The binder covers a long helical surface on an OmpH family outer membrane protein from Nisaea, where a stretch rich in glutamate and glutamine lies between small hydrophobic patches bordered by arginines. The binder's first helix runs the length of this site, and its second lies against the neighboring glutamines.

Target sequence: MDKIPPVSVAVVDAQLIMRQSEAAKVIRDQIEARRKIYEKDFQQRESGVREAEKALAQQRNILANDVFQARLREHQENVAALQRDGQSMKHQLDQAFGRANAKVRQAMIEIVADVAEESGVGLVLFKNQIFLGDRKIDLTEEIMKRLNQSLPSVEVTFSENGN

Starting binder sequence: SKEKDEALLKFSSAFNRVMSGFFRFLSDGTKLVYETGDEDLKEAVKALDRVYNAAWVAKRDFMESQ

Predicted starting complex, target first:
Amino acid sequence: MDKIPPVSVAVVDAQLIMRQSEAAKVIRDQIEARRKIYEKDFQQRESGVREAEKALAQQRNILANDVFQARLREHQENVAALQRDGQSMKHQLDQAFGRANAKVRQAMIEIVADVAEESGVGLVLFKNQIFLGDRKIDLTEEIMKRLNQSLPSVEVTFSENGN
Amino acid sequence: SKEKDEALLKFSSAFNRVMSGFFRFLSDGTKLVYETGDEDLKEAVKALDRVYNAAWVAKRDFMESQ
């Protein structure tokens, strides 16, 4: 007579792994490095906009009205382009972060499945879903260890500006 | 008129200055979202980013109508 074996339960703090794994830290470092470059470029271009506005104000009484209005329109177009470039840079960072994190999440899921099979665990829960659990059912440290060994870093890829 | 042109440039300069600060605030907030993974903070930063973009659209539309 076959018996249904006892079902073992484990928990994983996936949020902690996604925040504190070595790959996650390397991802954030790469994102921050690119963000600093974008921020510096944007600040320099903002300063240029500010100087151009001062120049236009000084020239109002000198330029013919049609020349001034053309210069003002060109300036507003440059301001709009700067704003659109800032939006594009933020979008690229968000997309790059999402892609890189998806790789870490997939690797973590595969390791959880491997550990669960090795340990005879039939159900794995997120740690934040439980009220109380024995420390012995918590796989987080083992999952973190294996993840840091198998995927110590993820290269962040940034989309080129395009269509 | 000269008076209108001067007012529009003053408005544009003040607006751009406020938006420069707003951009830096969003950049700092985004960094904090990446560091913490806080979903409430992420949603708050997204909402502020939408306000930032809407403000630029409104300014553009106003300046073009003048």
């Amino acid at each position: 007579m076959d018996k249904i074996p006892p079902v073992s339960v484990a928990v994983v703090d996936a949020q902690l792994i996604m925040r504190q794994s070595e790959a996650a830290k390397v991802i954030r470092d790469q994102i921050e490095a690119r963000r600093k470059i974008y921020e510096k470029d944007f600040q320099q271009r903002e300063s240029g906009v500010r100087e151009a506005e001062k120049a236009l104000a000084q020239q109002r009484n000198i330029l013919a009205n049609d020349v001034f209005q053309a210069r003002l329109r060109e300036h507003q177009e440059n301001v709009a382009a700067l704003q659109r470039d800032g939006q594009s840079m933020k979008h690229q960072l968000d997309q790059a972060f999402g892609r890189a994190n998806a790789k870490v999440r997939q690797a973590m899921i595969e390791i959880v499945a491997d550990v669960a099979e090795e340990s005879g665990v039939g159900l794995v829960l997120f740690k934040n879903q439980i009220f109380l659990g024995d420390r012995k059912i918590d796989l987080t440290e083992e999952i973190m260890k294996r993840l840091n060994q198998s995927l110590p870093s993820v290269e962040v890829t940034f989309s080129e500006n395009g269509n | 008129s000269k008076e209108k042109d001067e007012a529009l440039l003053k408005f544009s300069s003040a607006f751009n200055r406020v938006m420069s600060g707003f951009f830096r605030f969003l950049s700092d907030g985004t960094k904090l979202v990446y560091e913490t993974g806080d979903e409430d903070l992420k949603e708050a930063v997204k909402a502020l980013d939408r306000v930032y973009n809407a403000a630029w659209v409104a300014k553009r539309d106003f300046m073009e109508s003048q």

All structures and effects on binding are a prediction model's presumably reasonable guesses, and none has been measured. Each step makes substitutions in the current lead, the best binder so far, and is judged against it.

Step 1 applies T36N+M63P to the starting binder, whose Thr36 grazes target Arg19 while Met63 rests against target Gln76. The pair is predicted to be severely damaging. Asn36 remains peripheral, and Pro63 gives up the Gln76 contact. Proline may also disturb the second helix, although neither substitution is tested alone.

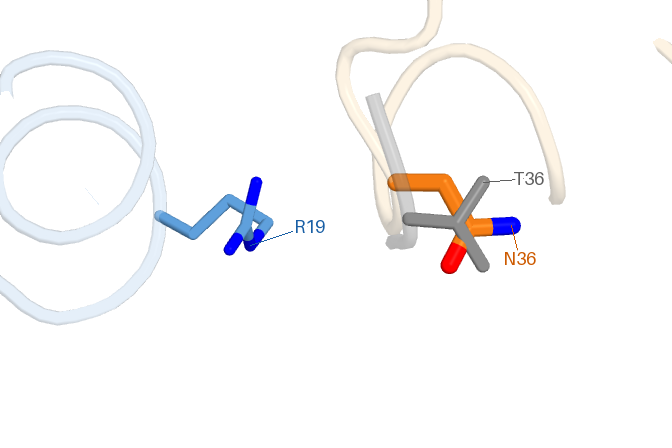
T36N beside target Arg19, with the old side chain in gray, the new in orange and target residues in blue. These views use one predicted model apiece and draw its polar contacts as dashes; the text counts only contacts that most of the models share.

Step 2, K31G, removes a lysine that lies against target Glu32 and Arg35, forming a salt bridge with the former. The substitution is predicted to be neutral and is not retained. Gly31 only brushes Arg35. The lysine's attraction to Glu32 may be offset by repulsion from Arg35, leaving little to lose.

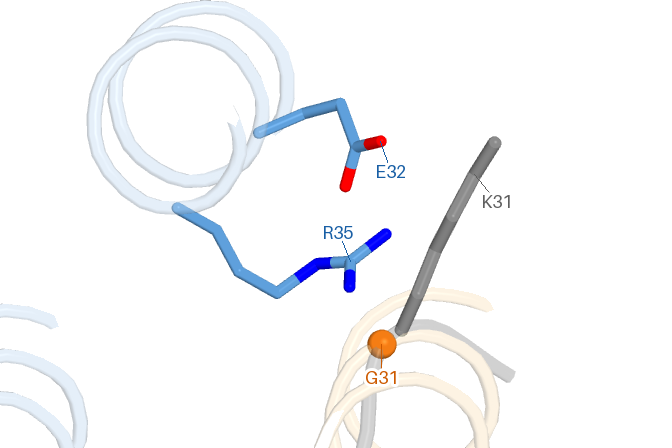
K31G with target Glu32 and Arg35.

In step 3, S20K+K31W replaces the same lysine along with Ser20, which hydrogen-bonds to target Glu46. The variant scores about level with the current lead, which stays. Trp31 spreads across target Arg28, Glu32 and Arg35, while Lys20 touches Glu46 but sits near the like charge of target Arg50. A gain at one site could be masking a cost at the other.

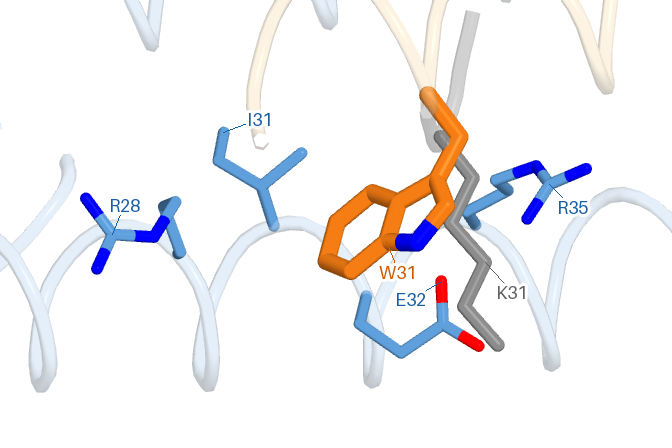
K31W with target Arg28, Ile31, Glu32 and Arg35.

Step 4 is L9N+D28F. Binder Leu9 occupies the patch formed by target Leu56, Ala57 and Phe68, and binder Asp28 lies near target Glu39. The combination is predicted to diminish binding sharply. No reliable bound arrangement emerges, so new contacts cannot be assigned, but a polar amide is plausibly a poor match for that hydrophobic patch.

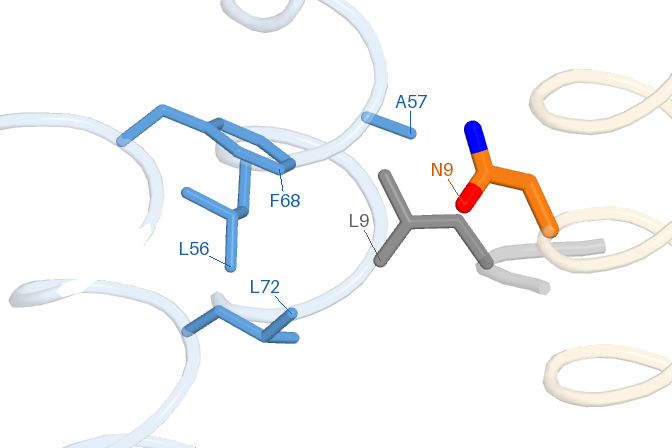
L9N with target Leu56, Ala57, Phe68 and Leu72.

Step 5, L9F+K59R, changes that leucine again, together with a lysine that has no lasting target contact. It scores below the current lead. Phe9 reaches target Arg60 and Leu72 but leaves Phe68, and Arg59 hydrogen-bonds to target Gln76. Binder Asp5 loses its salt bridge to target Arg60, suggesting that the ring crowds this end of the interface.

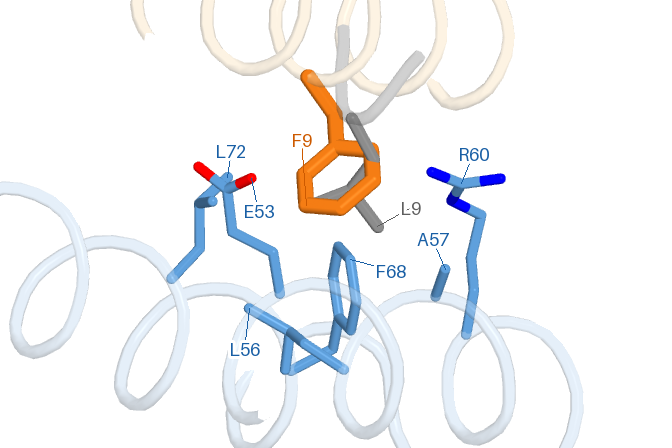
L9F with target Leu56, Ala57, Arg60, Phe68 and Leu72.

Step 6 introduces D5R+R24Q. Besides pairing with target Arg60, Asp5 touches target Phe68 and hydrogen-bonds to Gln69; binder Arg24 only skims target Glu39 and Gln43. The change is predicted to be strongly deleterious. The binder can no longer be placed with confidence, perhaps because a positive charge now occupies the position facing Arg60.

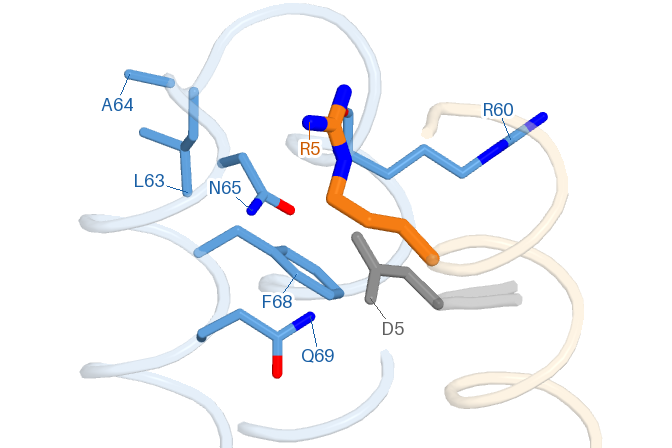
D5R with target Arg60, Phe68 and Gln69.

In step 7, F23L alters a ring that sits against target Phe42 and Gly86. This single substitution is predicted to diminish binding. Leu23 keeps only the Phe42 contact, so the smaller side chain probably fills less space while offering no polar interaction in return.

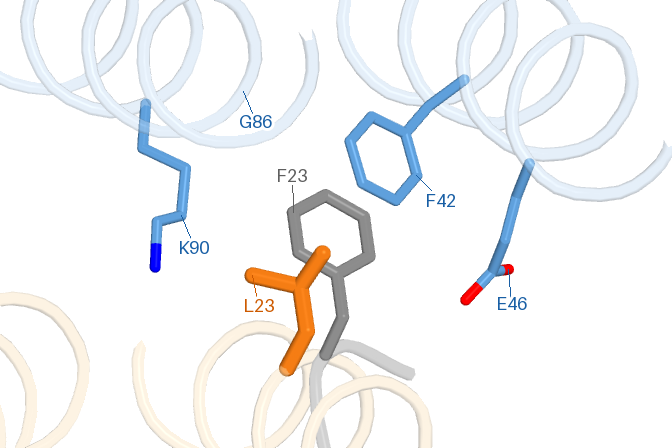
F23L with target Phe42, Glu46, Gly86 and Lys90.

Step 8, K31F, returns to the lysine beside target Glu32 and Arg35. The substitution is predicted to be advantageous, and the variant becomes the current lead. Phe31 lies across target Arg28, Glu32 and Arg35, and binder Glu35 gains a salt bridge to Arg28. An uncharged ring can likely cover the aliphatic stems of these side chains without repulsion. Glycine offers no such surface, and tryptophan's similar contacts may have been offset by S20K.

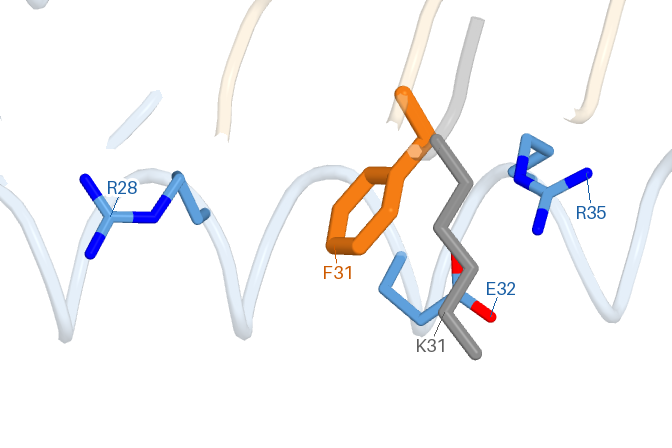
K31F with target Arg28, Glu32 and Arg35.

Step 9 makes T30V+D49N. In the current lead, Thr30 lightly touches target Lys90, while Asp49 forms a salt bridge with that lysine and a hydrogen bond with target Gln87. The pair is predicted to be damaging. Val30 has no stable contact, and Asn49 keeps only the hydrogen bond, making the lost charge pair a likely contributor.

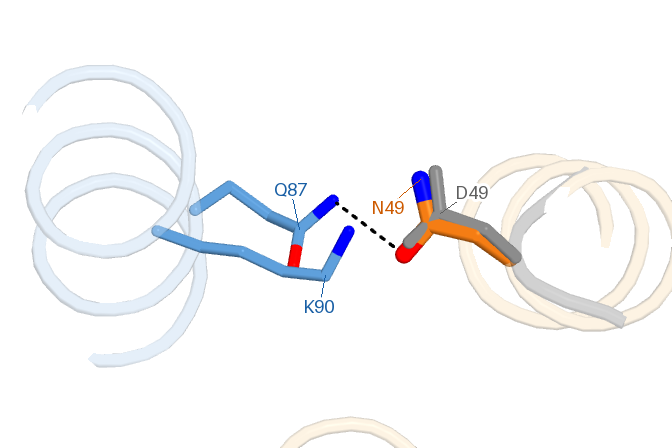
D49N with target Gln87 and Lys90.

Step 10 is R24K+R60N. Binder Arg24 at this point pairs with target Glu46, and the binder's own Arg60 has no regular partner on the target. The variant scores above the current lead and replaces it. Lys24 forms a salt bridge with target Glu39, albeit near target Arg35, and Asn60 just reaches target Ala80. With binder Glu35 also losing its salt bridge, the contacts do not readily explain the gain.

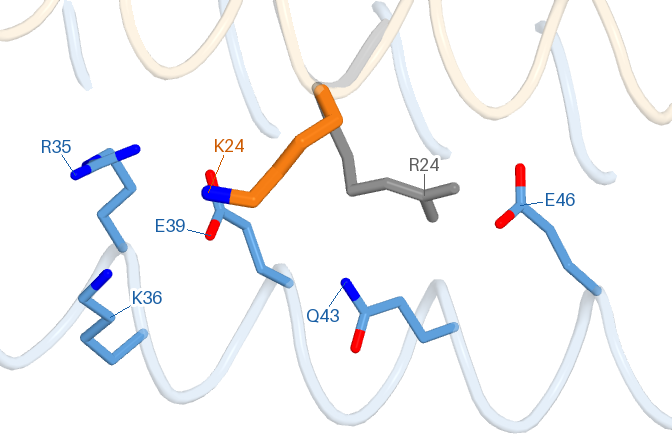
R24K with target Arg35, Glu39, Gln43 and Glu46.

In step 11, K24G+K59H replaces the lysine paired with target Glu39 and another that now hydrogen-bonds to target Gln76. The result scores far below the current lead. Neither new residue holds a target contact. Losing polar links on both helices could account for this, and glycine may also loosen the first helix.

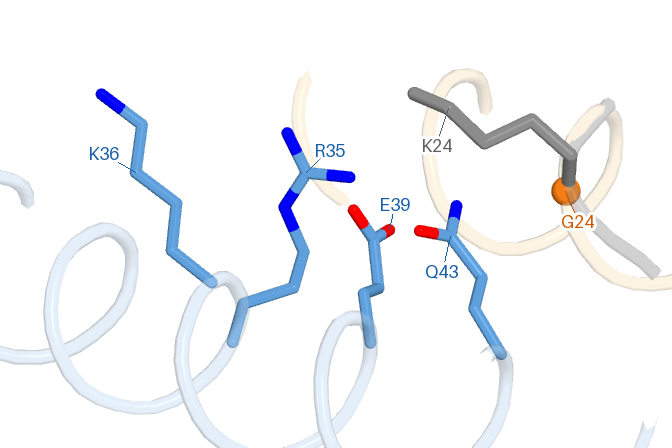
K24G with target Arg35, Lys36, Glu39 and Gln43.

Step 12 brings S27N+Y34H. Binder Ser27 hydrogen-bonds to target Arg35 and Glu39; binder Tyr34 nestles against target Ile31 and Phe97 and hydrogen-bonds to Asp94. Together the substitutions are predicted to be highly deleterious. Asn27 retains only Glu39, and His34 only Phe97. Histidine is probably too short to serve both the hydrophobic patch and the aspartate, though S27N may share the cost.

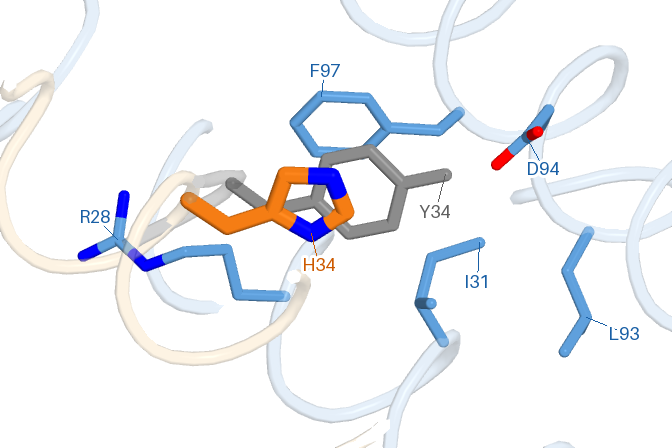
Y34H with target Ile31, Asp94 and Phe97.

Step 13, F23S+E35D, changes the ring that now meets target Phe42, Gly86 and Lys90, plus a glutamate at the fringe of target Arg19 and Arg28. This is predicted to diminish binding. Asp35 forms a salt bridge with Arg28, but Ser23 scarcely reaches Phe42. As with leucine, reduced packing at position 23 is the likely liability.

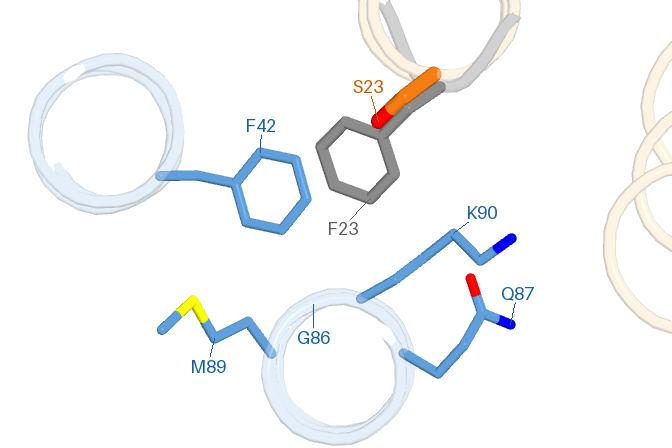
F23S with target Phe42, Gly86 and Lys90.

In step 14, W56Y exchanges a second-helix tryptophan lying on target Val79 and Gln83. The substitution is predicted to be tolerated, with no clear gain, and is not carried forward. Tyr56 contacts Gln83 alone, while binder Asn53 gains a hydrogen bond to the same glutamine, possibly compensating for the smaller ring.

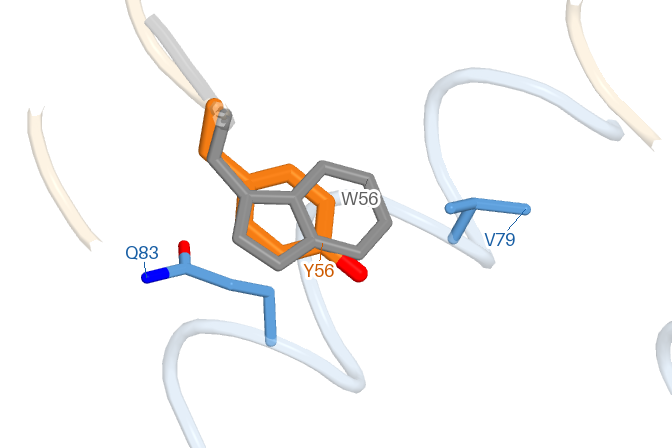
W56Y with target Val79 and Gln83.

Step 15 is D28T+F31L. Binder Asp28, although near target Glu39, now forms a salt bridge with target Arg35, and binder Phe31 covers target Arg28, Ile31, Glu32 and Arg35. The pair is predicted to be very damaging. Thr28 makes no persistent contact, Leu31 reaches only Arg35, and binder Ser27 loses its hydrogen bonds. The network around Arg35 appears to unravel, though the share of each substitution is unknown.

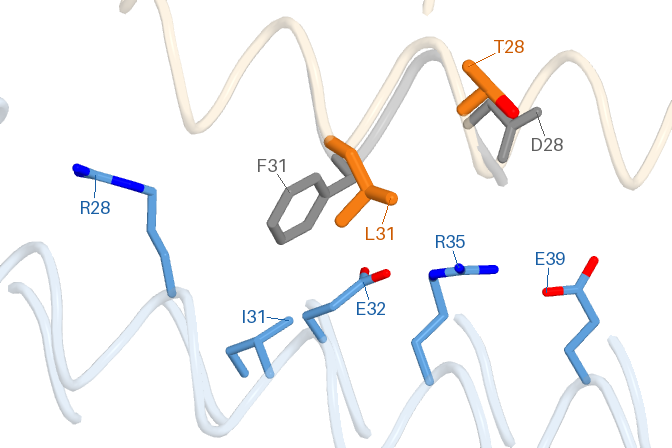
D28T+F31L with target Arg28, Ile31, Glu32, Arg35 and Glu39.

Step 16, F23R+A54S, replaces the ring against target Phe42, Gly86 and Lys90 and an alanine that does not engage the target. The combination is predicted to boost binding and becomes the current lead. Arg23 still leans on Phe42 and adds salt bridges to target Glu39 and Glu46, while binder Lys24 relinquishes Glu39. Arginine's long stem and charged tip seem to suit this mixed surface. Ser54 has no stable target contact, but an indirect contribution cannot be excluded.

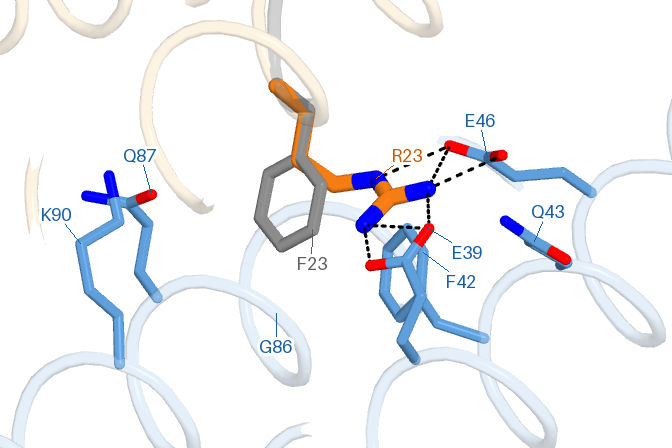
F23R with target Glu39, Phe42 and Glu46.

In step 17, L9M+R23H changes the leucine on target Leu56, Ala57 and Phe68 and the arginine bridging target Glu39 and Glu46. The variant scores below the current lead. Met9 extends its reach to target Glu53 and Leu72, whereas His23 keeps target Phe42 but trades the salt bridges for a hydrogen bond to Glu39. The lost charge pairing probably outweighs any added packing.

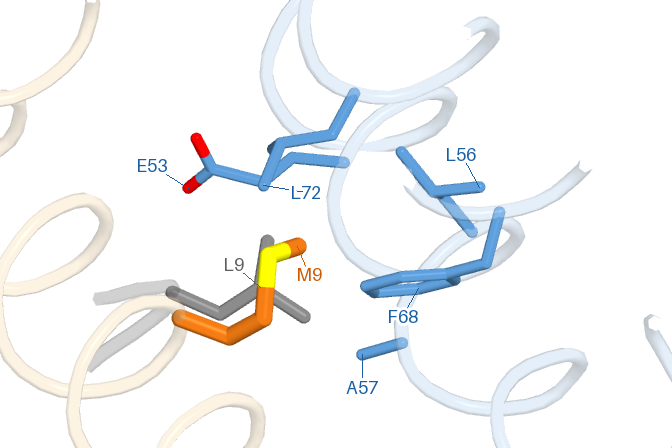
L9M with target Glu53, Leu56, Ala57, Phe68 and Leu72.

The best design overall is that of step 16, carrying F23R+R24K+K31F+A54S+R60N. It scores far above the starting binder, and its interface is predicted with confidence.

Final binder sequence: SKEKDEALLKFSSAFNRVMSGFRKFLSDGTFLVYETGDEDLKEAVKALDRVYNSAWVAKNDFMESQ

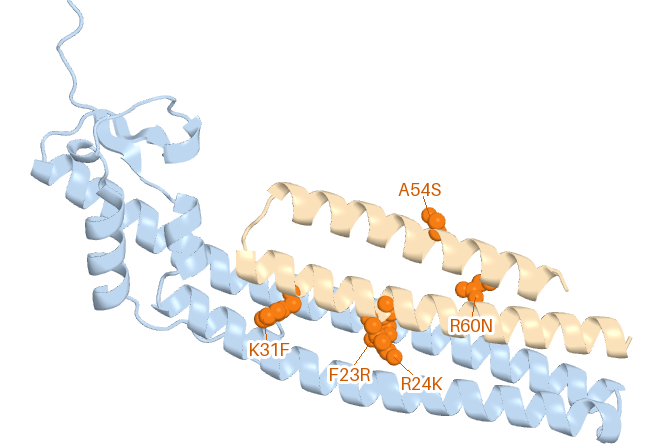
The final complex, with the target in pale blue, the binder in pale orange and side chains that differ from the start as orange spheres.

The predictions favor a first helix that matches each region of this target in turn. At one end, binder Asp5 pairs with target Arg60, and binder Leu9 fits the patch of target Leu56, Ala57 and Phe68. In the middle, small polar residues at binder positions 12, 16 and 20 hydrogen-bond to target glutamates, and position 23 does best in a design with arginine, which reaches target Phe42, Glu39 and Glu46 at once. At the other end, the favored binder residues are Ser27 and Asp28 facing target Arg35, Phe31 across the stems of the charged side chains, and Tyr34 spanning target Ile31, Asp94 and Phe97. Of the gains, only that from Phe31 is isolated by a single substitution.

On the second helix, the predictions favor an acid at position 49 for target Lys90, tryptophan or tyrosine at 56 for target Gln83, and Lys59 and Met63 beside target Gln76. They disfavor smaller uncharged residues at binder position 23. On the evidence of paired substitutions, they also argue against a positive charge at 5, asparagine or phenylalanine at 9, smaller replacements for Phe31 or Tyr34, and helix-weakening glycine at 24 or proline at 63.